# Shaping a nanobody against an HTH cro/C1-type protein

The starting design is a nanobody set against a helical surface of its target, an HTH cro/C1-type domain-containing protein from Bacillota. Every structure and effect described here is a computed expectation, and real binding may differ.

The target's sequence is: MIKKNTDIRKAAKDSGVFLWEIADKLGVSEPTVNRYLRKEMSDNQKAKFFAAIEQVKLEHQAETAND

The starting nanobody's sequence is: QVQLVETGGGLVQAGGSLRLSCAASGNIYSIVMMGWYRQAPGKQRELVAAIAGKDIIVYADSVQGRFTISRDNAKNAVYLQMNSLTPEDTAVYFCNALVRLRSSPSSSADYWGQGTQVTVSS

Modelled complex:
């Protein structure tokens, strides 16, 4: 079975980050994110997705942090 | 304000190695992602390698297996070990960081270093 962008999908799952949250950070619709994930993305596009995932993850942690 | 300072560039013969270093300092709440981009004359700036979190790493296909990115979170630093260099690797290498500032931690911004020249002669 060939599944595209397995690295991105795993990172989102492991971080507890939903596709709509990624879409929000990227400024696109959730269907657009789903469309991107159906074809292996370029290295540049993957870097943007990983950044979005990490940013959402950090924001989730900050919601519980005592600053 | 965030400053990125790159070191380690230079001239090397094909087949050789270089190690680039970049340290981020300034008004940093957290670093979302750090990485290296490069730009050869007449070409667009392109991703070389980037690292997010502890161990999420992306490499350009052209450098996979030859370059290794690593991170020192305590120093807000990123490193690029470049092995098996070829003339096609000749470019200005830029450090990049996507940073959440202390003044605005709900958003992020990209910061770039000044660039360091890597020249690979045949």
């Amino acid at each position: 079975m060939i599944k595209k962008n397995t690295d991105i999908r795993k990172a989102a799952k492991d971080s507890g980050v939903f596709l709509w949250e990624i879409a929000d950070k990227l400024g696109v619709s959730e269907p657009t994110v789903n469309r991107y994930l159906r074809k292996e993305m370029s290295d540049n596009q993957k870097a943007k997705f990983f950044a979005a995932i990490e940013q959402v993850k950090l924001e989730h942690q900050a919601e519980t942090a005592n600053d | 304000q965030v400053q990125l300072v790159e070191t380690g560039g230079g001239l090397v013969q094909a087949g050789g190695s270089l190690r680039l270093s970049c340290a981020a300092s300034g008004n940093i709440y957290s670093i979302v992602m750090m990485g290296w981009y490069r730009q050869a004359p007449g070409k667009q700036r392109e991703l070389v390698a980037a690292i997010a979190g502890k161990d999420i790493i992306v490499y350009a296909d052209s450098v996979q297996g030859r370059f290794t990115i690593s991170r020192d979170n305590a120093k807000n630093a990123v490193y690029l070990q470049m092995n098996s260099l070829t003339p096609e690797d000749t470019a200005v290498y830029f450090c990049n960081a996507l940073v959440r500032l202390r003044s605005s931690p709900s958003s992020s911004a990209d910061y770039w270093g000044q660039g360091t020249q890597v020249t690979v002669s045949s």

Numbering runs sequentially along each chain, without an antibody scheme. In CDR1, Val32 rests against the target's Ala51, Glu54 and Gln55, and Met33 against Ala47 and Ala51. In CDR2, Ala52 meets the target's Glu54, Ile56 meets Phe50, and Val58 meets Phe50 and Asp43. In CDR3, Arg100 leans on the target's Leu58, and Ser108 hydrogen-bonds to Gln55. Framework Leu47 covers the target's Asp43 and Asn44, while framework Asp61 makes a backbone hydrogen bond with Asp43, bringing like charges close.

Each step mutates the running best, initially this design.

## 1. Position 58

Suppose we claim that Val58→Ala makes a better binder. Do you agree? The prediction disagrees: it binds far worse. Valine touches the target's Asp43 and Phe50, and with alanine no reliable pose emerges. In this setting, the two missing methyl groups may leave CDR2 poorly supported.

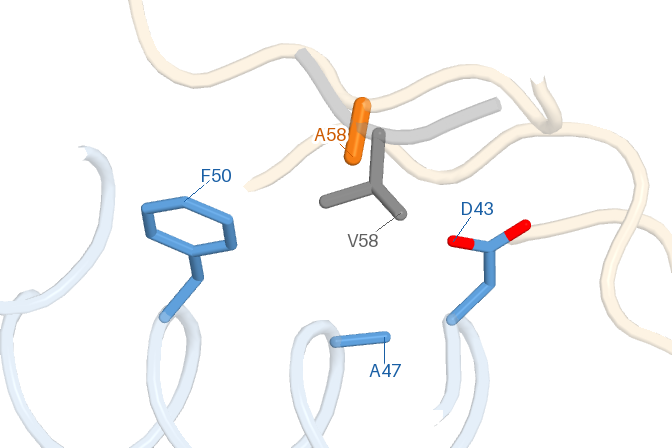
Val58→Ala near the target's Asp43, Ala47 and Phe50, with the old side chain gray, the new one orange and target residues blue. Throughout, dashed lines are the polar contacts of just the one model drawn; a bond that most other predictions lack is treated as absent in the text.

## 2. Positions 31 and 32

Is binding worse or better with Ile31→Ala and Val32→Ala? Far worse, by prediction, with no dependable placement. Ile31 only grazes the target's Leu58, whereas Val32 spans Ala51, Glu54 and Gln55. Trimming the valine is the likelier cause, though the pair cannot be separated.

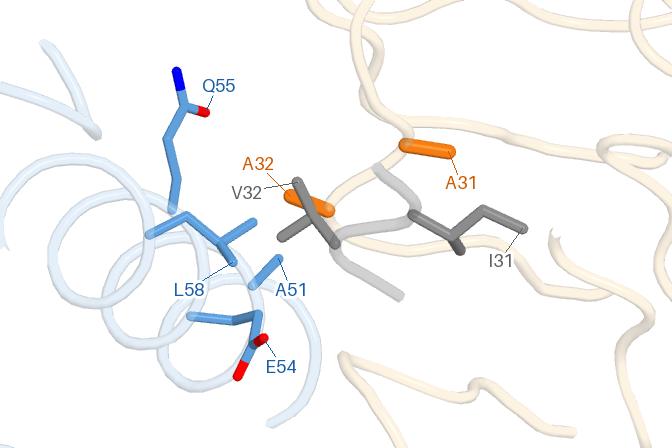
Ile31→Ala and Val32→Ala beside the target's Ala51, Glu54, Gln55 and Leu58.

## 3. Position 53

Is binding enhanced by Gly53→Leu? No, predicted binding is greatly diminished. This CDR2 glycine just brushes the target's Glu54, and the leucine variant finds no convincing pose. There may be no room for leucine, or the loop may need glycine's backbone freedom.

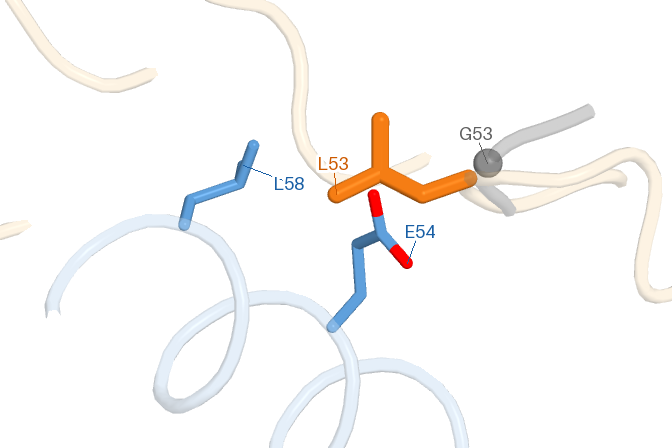
Gly53→Leu laid onto the earlier pose, near the target's Glu54 and Leu58.

## 4. Positions 33 and 53

Does the variant with Met33→Tyr and Gly53→His lose or gain affinity? It is predicted to lose a great deal, and its position becomes uncertain. One ring replaces the flexible methionine over the target's Ala47 and Ala51, and another appears beside Glu54. Either could crowd the helix.

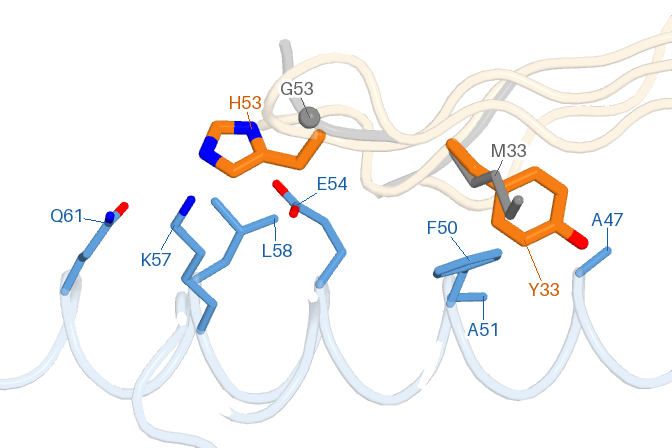
Met33→Tyr and Gly53→His laid onto the earlier pose, with target residues including Ala47, Phe50, Ala51 and Glu54.

## 5. Position 33

Does Met33→Phe weaken or strengthen the grip? It weakens the modelled grip severely, leaving no trustworthy pose. Here the ring comes alone. Phenylalanine is hydrophobic like methionine, so the likely trouble is shape: the target's Ala47 and Ala51 form a shallow surface that a broad, rigid ring may fit poorly.

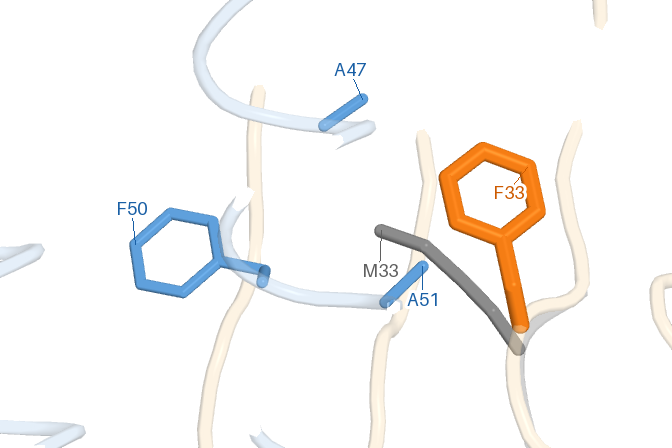
Met33→Phe laid onto the earlier pose, facing the target's Ala47, Phe50 and Ala51.

## 6. Positions 33 and 106

Would Met33→Ile with Ser106→Asn impair recognition? No, predicted recognition stays about steady. Isoleucine covers the same two target alanines as methionine, suggesting that a medium aliphatic side chain suffices. In CDR3, serine and asparagine both merely skim the target's Gln55 and Glu59. Neither mutation is kept.

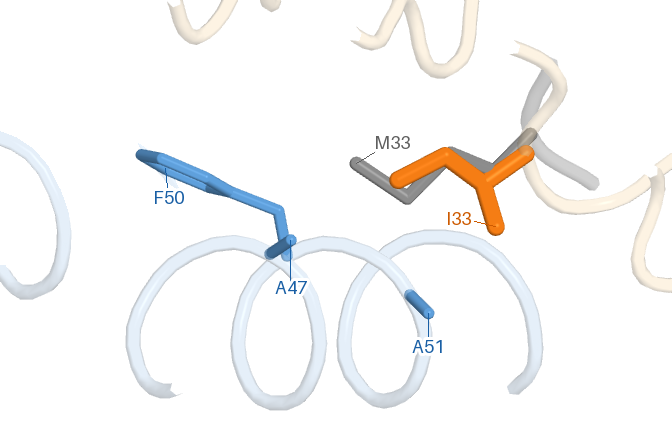
Met33→Ile facing the target's Ala47, Phe50 and Ala51.

## 7. Positions 53 and 108

Would you agree that Gly53→Trp with Ser108→Ile makes a better binder? The prediction says far worse, with no settled pose. Isoleucine cannot make serine's hydrogen bond to the target's Gln55. But tryptophan is larger than the leucine already tried at 53 and could explain the loss alone, so we learn little about 108.

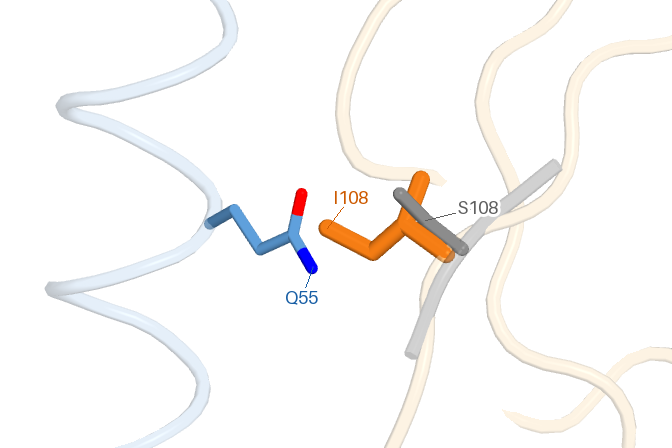
Ser108→Ile laid onto the earlier pose, beside the target's Gln55.

## 8. Position 100

Is binding worse or better with Arg100→Ser? Far worse in the prediction, which no longer places the nanobody reliably. Arginine's contact is with the target's Leu58, a reminder that a long charged side chain also offers hydrocarbon surface. Serine is probably too short to replace it.

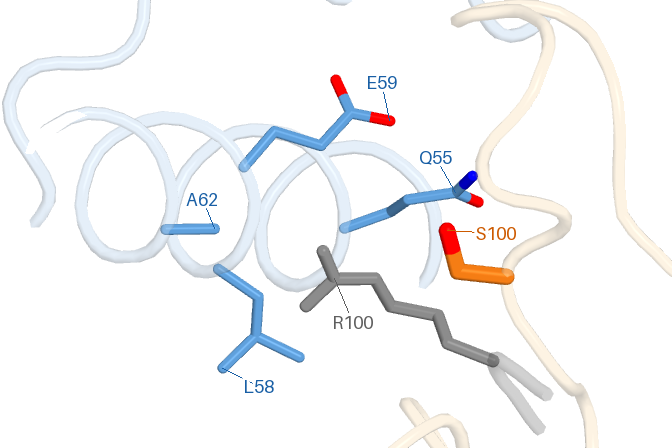
Arg100→Ser laid onto the earlier pose, near the target's Gln55, Leu58, Glu59 and Ala62.

## 9. Positions 32 and 53

Do Val32→Tyr and Gly53→His enhance binding? No, expected binding falls sharply, and no clear pose remains. Tyrosine may be too large for valine's seat among the target's Ala51, Glu54 and Gln55. Yet every replacement of Gly53 so far accompanies a large loss, so tyrosine's share is unknown.

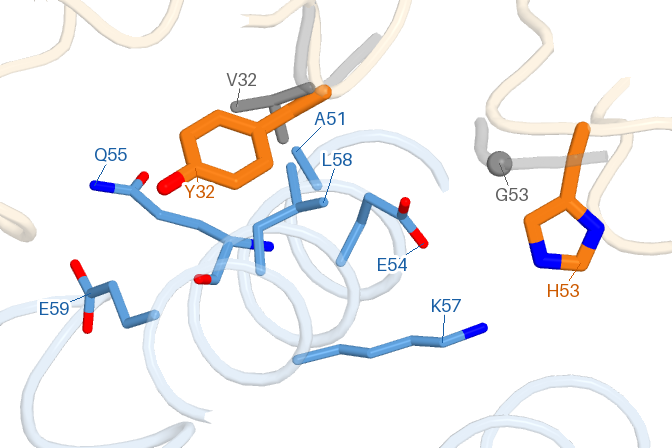
Val32→Tyr and Gly53→His laid onto the earlier pose, with target residues including Ala51, Glu54, Gln55 and Leu58.

## 10. Positions 29 and 108

Is affinity lost or gained with Tyr29→Arg and Ser108→Val? Predicted affinity is gained, and this becomes the running best. Valine trades serine's hydrogen bond for packing against the target's Gln55, and the binder's Met33 now also reaches Phe50. Tyr29 grazes the target's Ala62 and Asp67, and arginine grazes only Asp67. Closer packing or attraction to that acid could help, but neither mutation is tested alone.

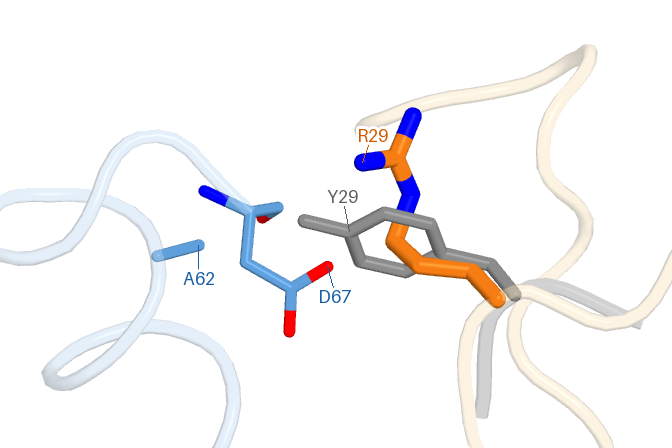
Tyr29→Arg near the target's Ala62 and Asp67.

## 11. Positions 33 and 59

Do Met33→Lys and Tyr59→His weaken or strengthen the grip? They weaken the computed grip drastically, and the pose becomes unreliable. Lysine brings a charge to where methionine lies against the target's nonpolar Ala47, Phe50 and Ala51. That seems likelier to matter than changing Tyr59, which hardly reaches the target's Asp43.

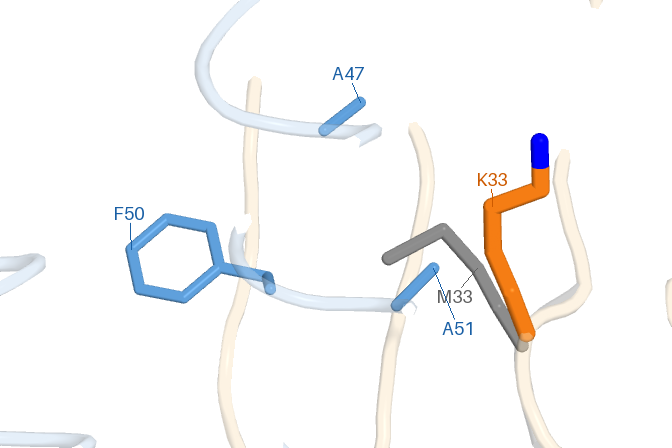
Met33→Lys laid onto the earlier pose, facing the target's Ala47, Phe50 and Ala51.

## 12. Positions 56 and 58

Would Ile56→Asn with Val58→Ala impair recognition? No, predicted recognition improves, and both are carried forward. Asparagine keeps isoleucine's contact with the target's Phe50. Alanine gives up Asp43 and Phe50 for the target's Ala47, while the binder's Ala52 gains Phe50, suggesting that CDR2 settles differently.

Recall that Val58→Ala alone is strongly disfavored in step 1. Its effect appears to depend on context, whether that is Asn56 or the mutations from step 10.

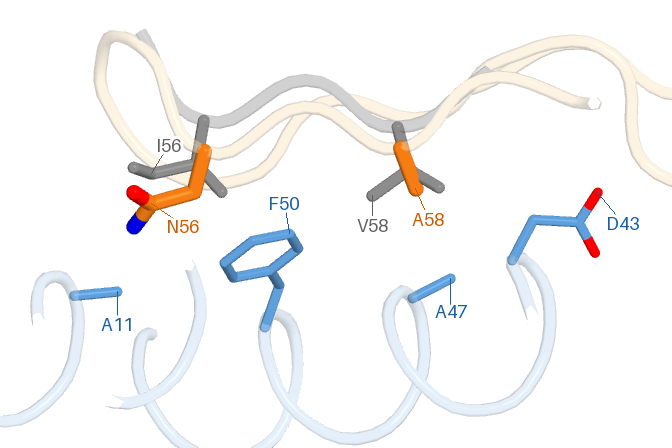
Ile56→Asn and Val58→Ala near the target's Ala11, Asp43, Ala47 and Phe50.

## 13. Position 59

Someone claims that Tyr59→Lys makes a better binder. Do you agree? The prediction does, and this is the new running best. The contacts do not explain it: both side chains only brush the target's Asp43, and the binder's Met33 loses Phe50. Longer-range attraction between lysine and aspartate is one possibility.

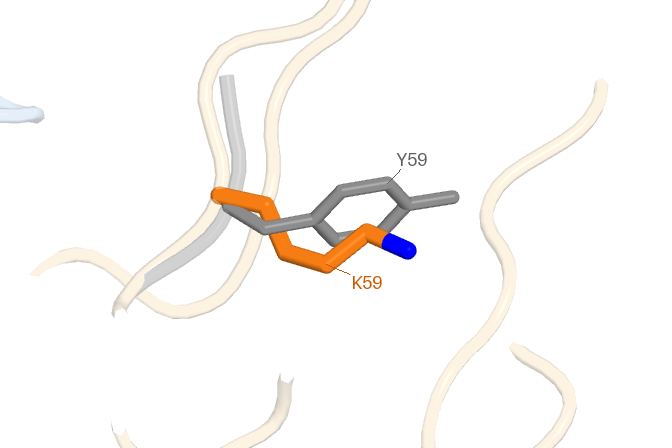
Tyr59→Lys, with no target residue close enough to be drawn.

## 14. Positions 30 and 32

Is binding worse or better with Ser30→Met and Val32→Ser? It is predicted to be far worse. Methionine keeps serine's contact with the target's Leu58 and adds Gln55, and Met33 regains Phe50. However, Ser32 loses the target's Ala51, and Arg100 loses Leu58. The added contacts apparently cannot replace these, though either mutation could be responsible.

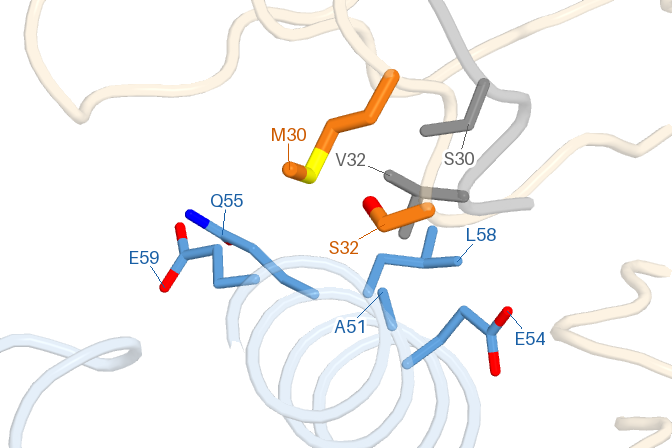
Ser30→Met and Val32→Ser beside the target's Ala51, Glu54, Gln55, Leu58 and Glu59.

## 15. Position 33

Does Met33→Ile on its own enhance binding? No, modelled binding is essentially unaltered, and methionine stays. Both side chains cover the target's Ala47 and Ala51, supporting the reading from step 6 that either aliphatic shape fits.

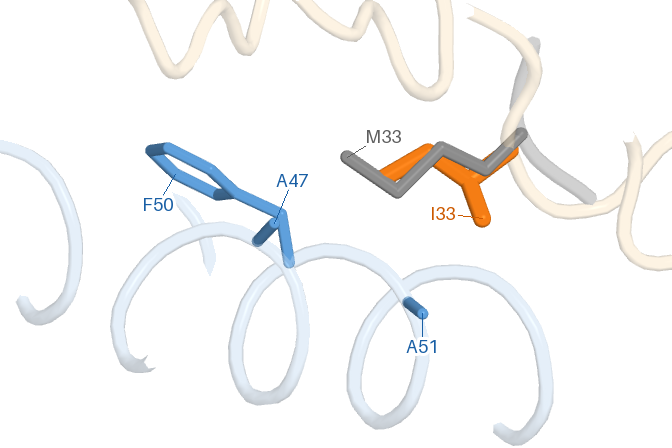
Met33→Ile opposite the target's Ala47, Phe50 and Ala51.

## 16. Position 32

Does Val32→Ile lose or gain affinity? Neither, by prediction, so valine stays. Isoleucine keeps the target's Ala51, Glu54 and Gln55. The binder's Ala52 gains Glu54 while Val108 loses Gln55, so the extra carbon seems to redistribute contact without net benefit.

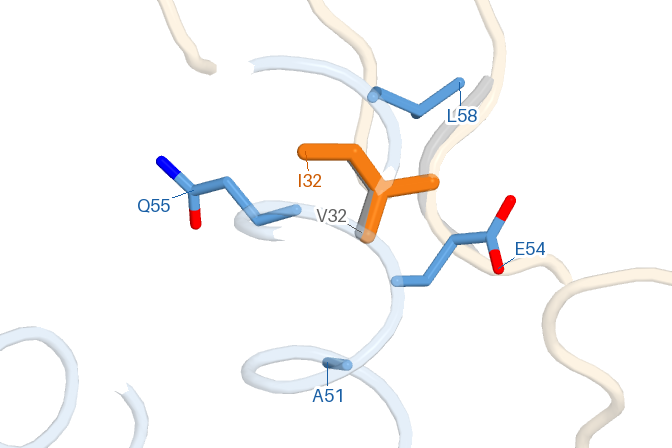
Val32→Ile beside the target's Ala51, Glu54, Gln55 and Leu58.

## What the target wants

The overall best comes from step 13 and carries Tyr29→Arg, Ile56→Asn, Val58→Ala, Tyr59→Lys and Ser108→Val. It is predicted to bind far better than the starting design, with a confidently modelled interface.

Its sequence is: QVQLVETGGGLVQAGGSLRLSCAASGNIRSIVMMGWYRQAPGKQRELVAAIAGKDNIAKADSVQGRFTISRDNAKNAVYLQMNSLTPEDTAVYFCNALVRLRSSPSSVADYWGQGTQVTVSS

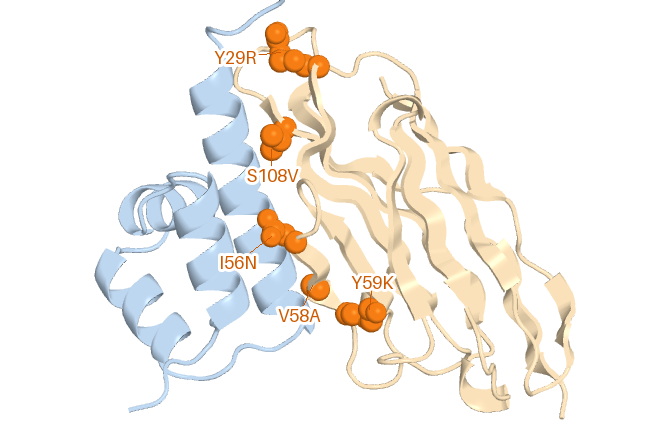
The final complex, with the target pale blue, the binder pale orange and side chains that differ from the start as orange spheres.

The predictions favor modest side chains fitted closely along the target's helix. At the center, binder position 32 suits valine or isoleucine against Ala51, Glu54 and Gln55, and position 33 suits methionine or isoleucine over the target's Ala47 and Ala51.

At one end, the binder's long Arg100 and small Ser30 meet the target's Leu58, with Val108 against Gln55. Toward the other, the binder's Ala52 and Asn56 meet Phe50, its Ala58 meets the target's Lys46 and Ala47, and its Leu47 covers Asp43 and Asn44. Positive charge at the binder's peripheral positions 29 and 59 accompanies predicted gains, although only Lys59 is tested alone.

The predictions argue against replacing Gly53 with anything bulky, putting a ring at 33 or cutting Arg100 back to serine. Less certainly, since these changes come in pairs, they disfavor lysine at 33 and alanine, serine or tyrosine at 32. Alanine at 58 is favored only in company, so that position is best judged together with its neighbors.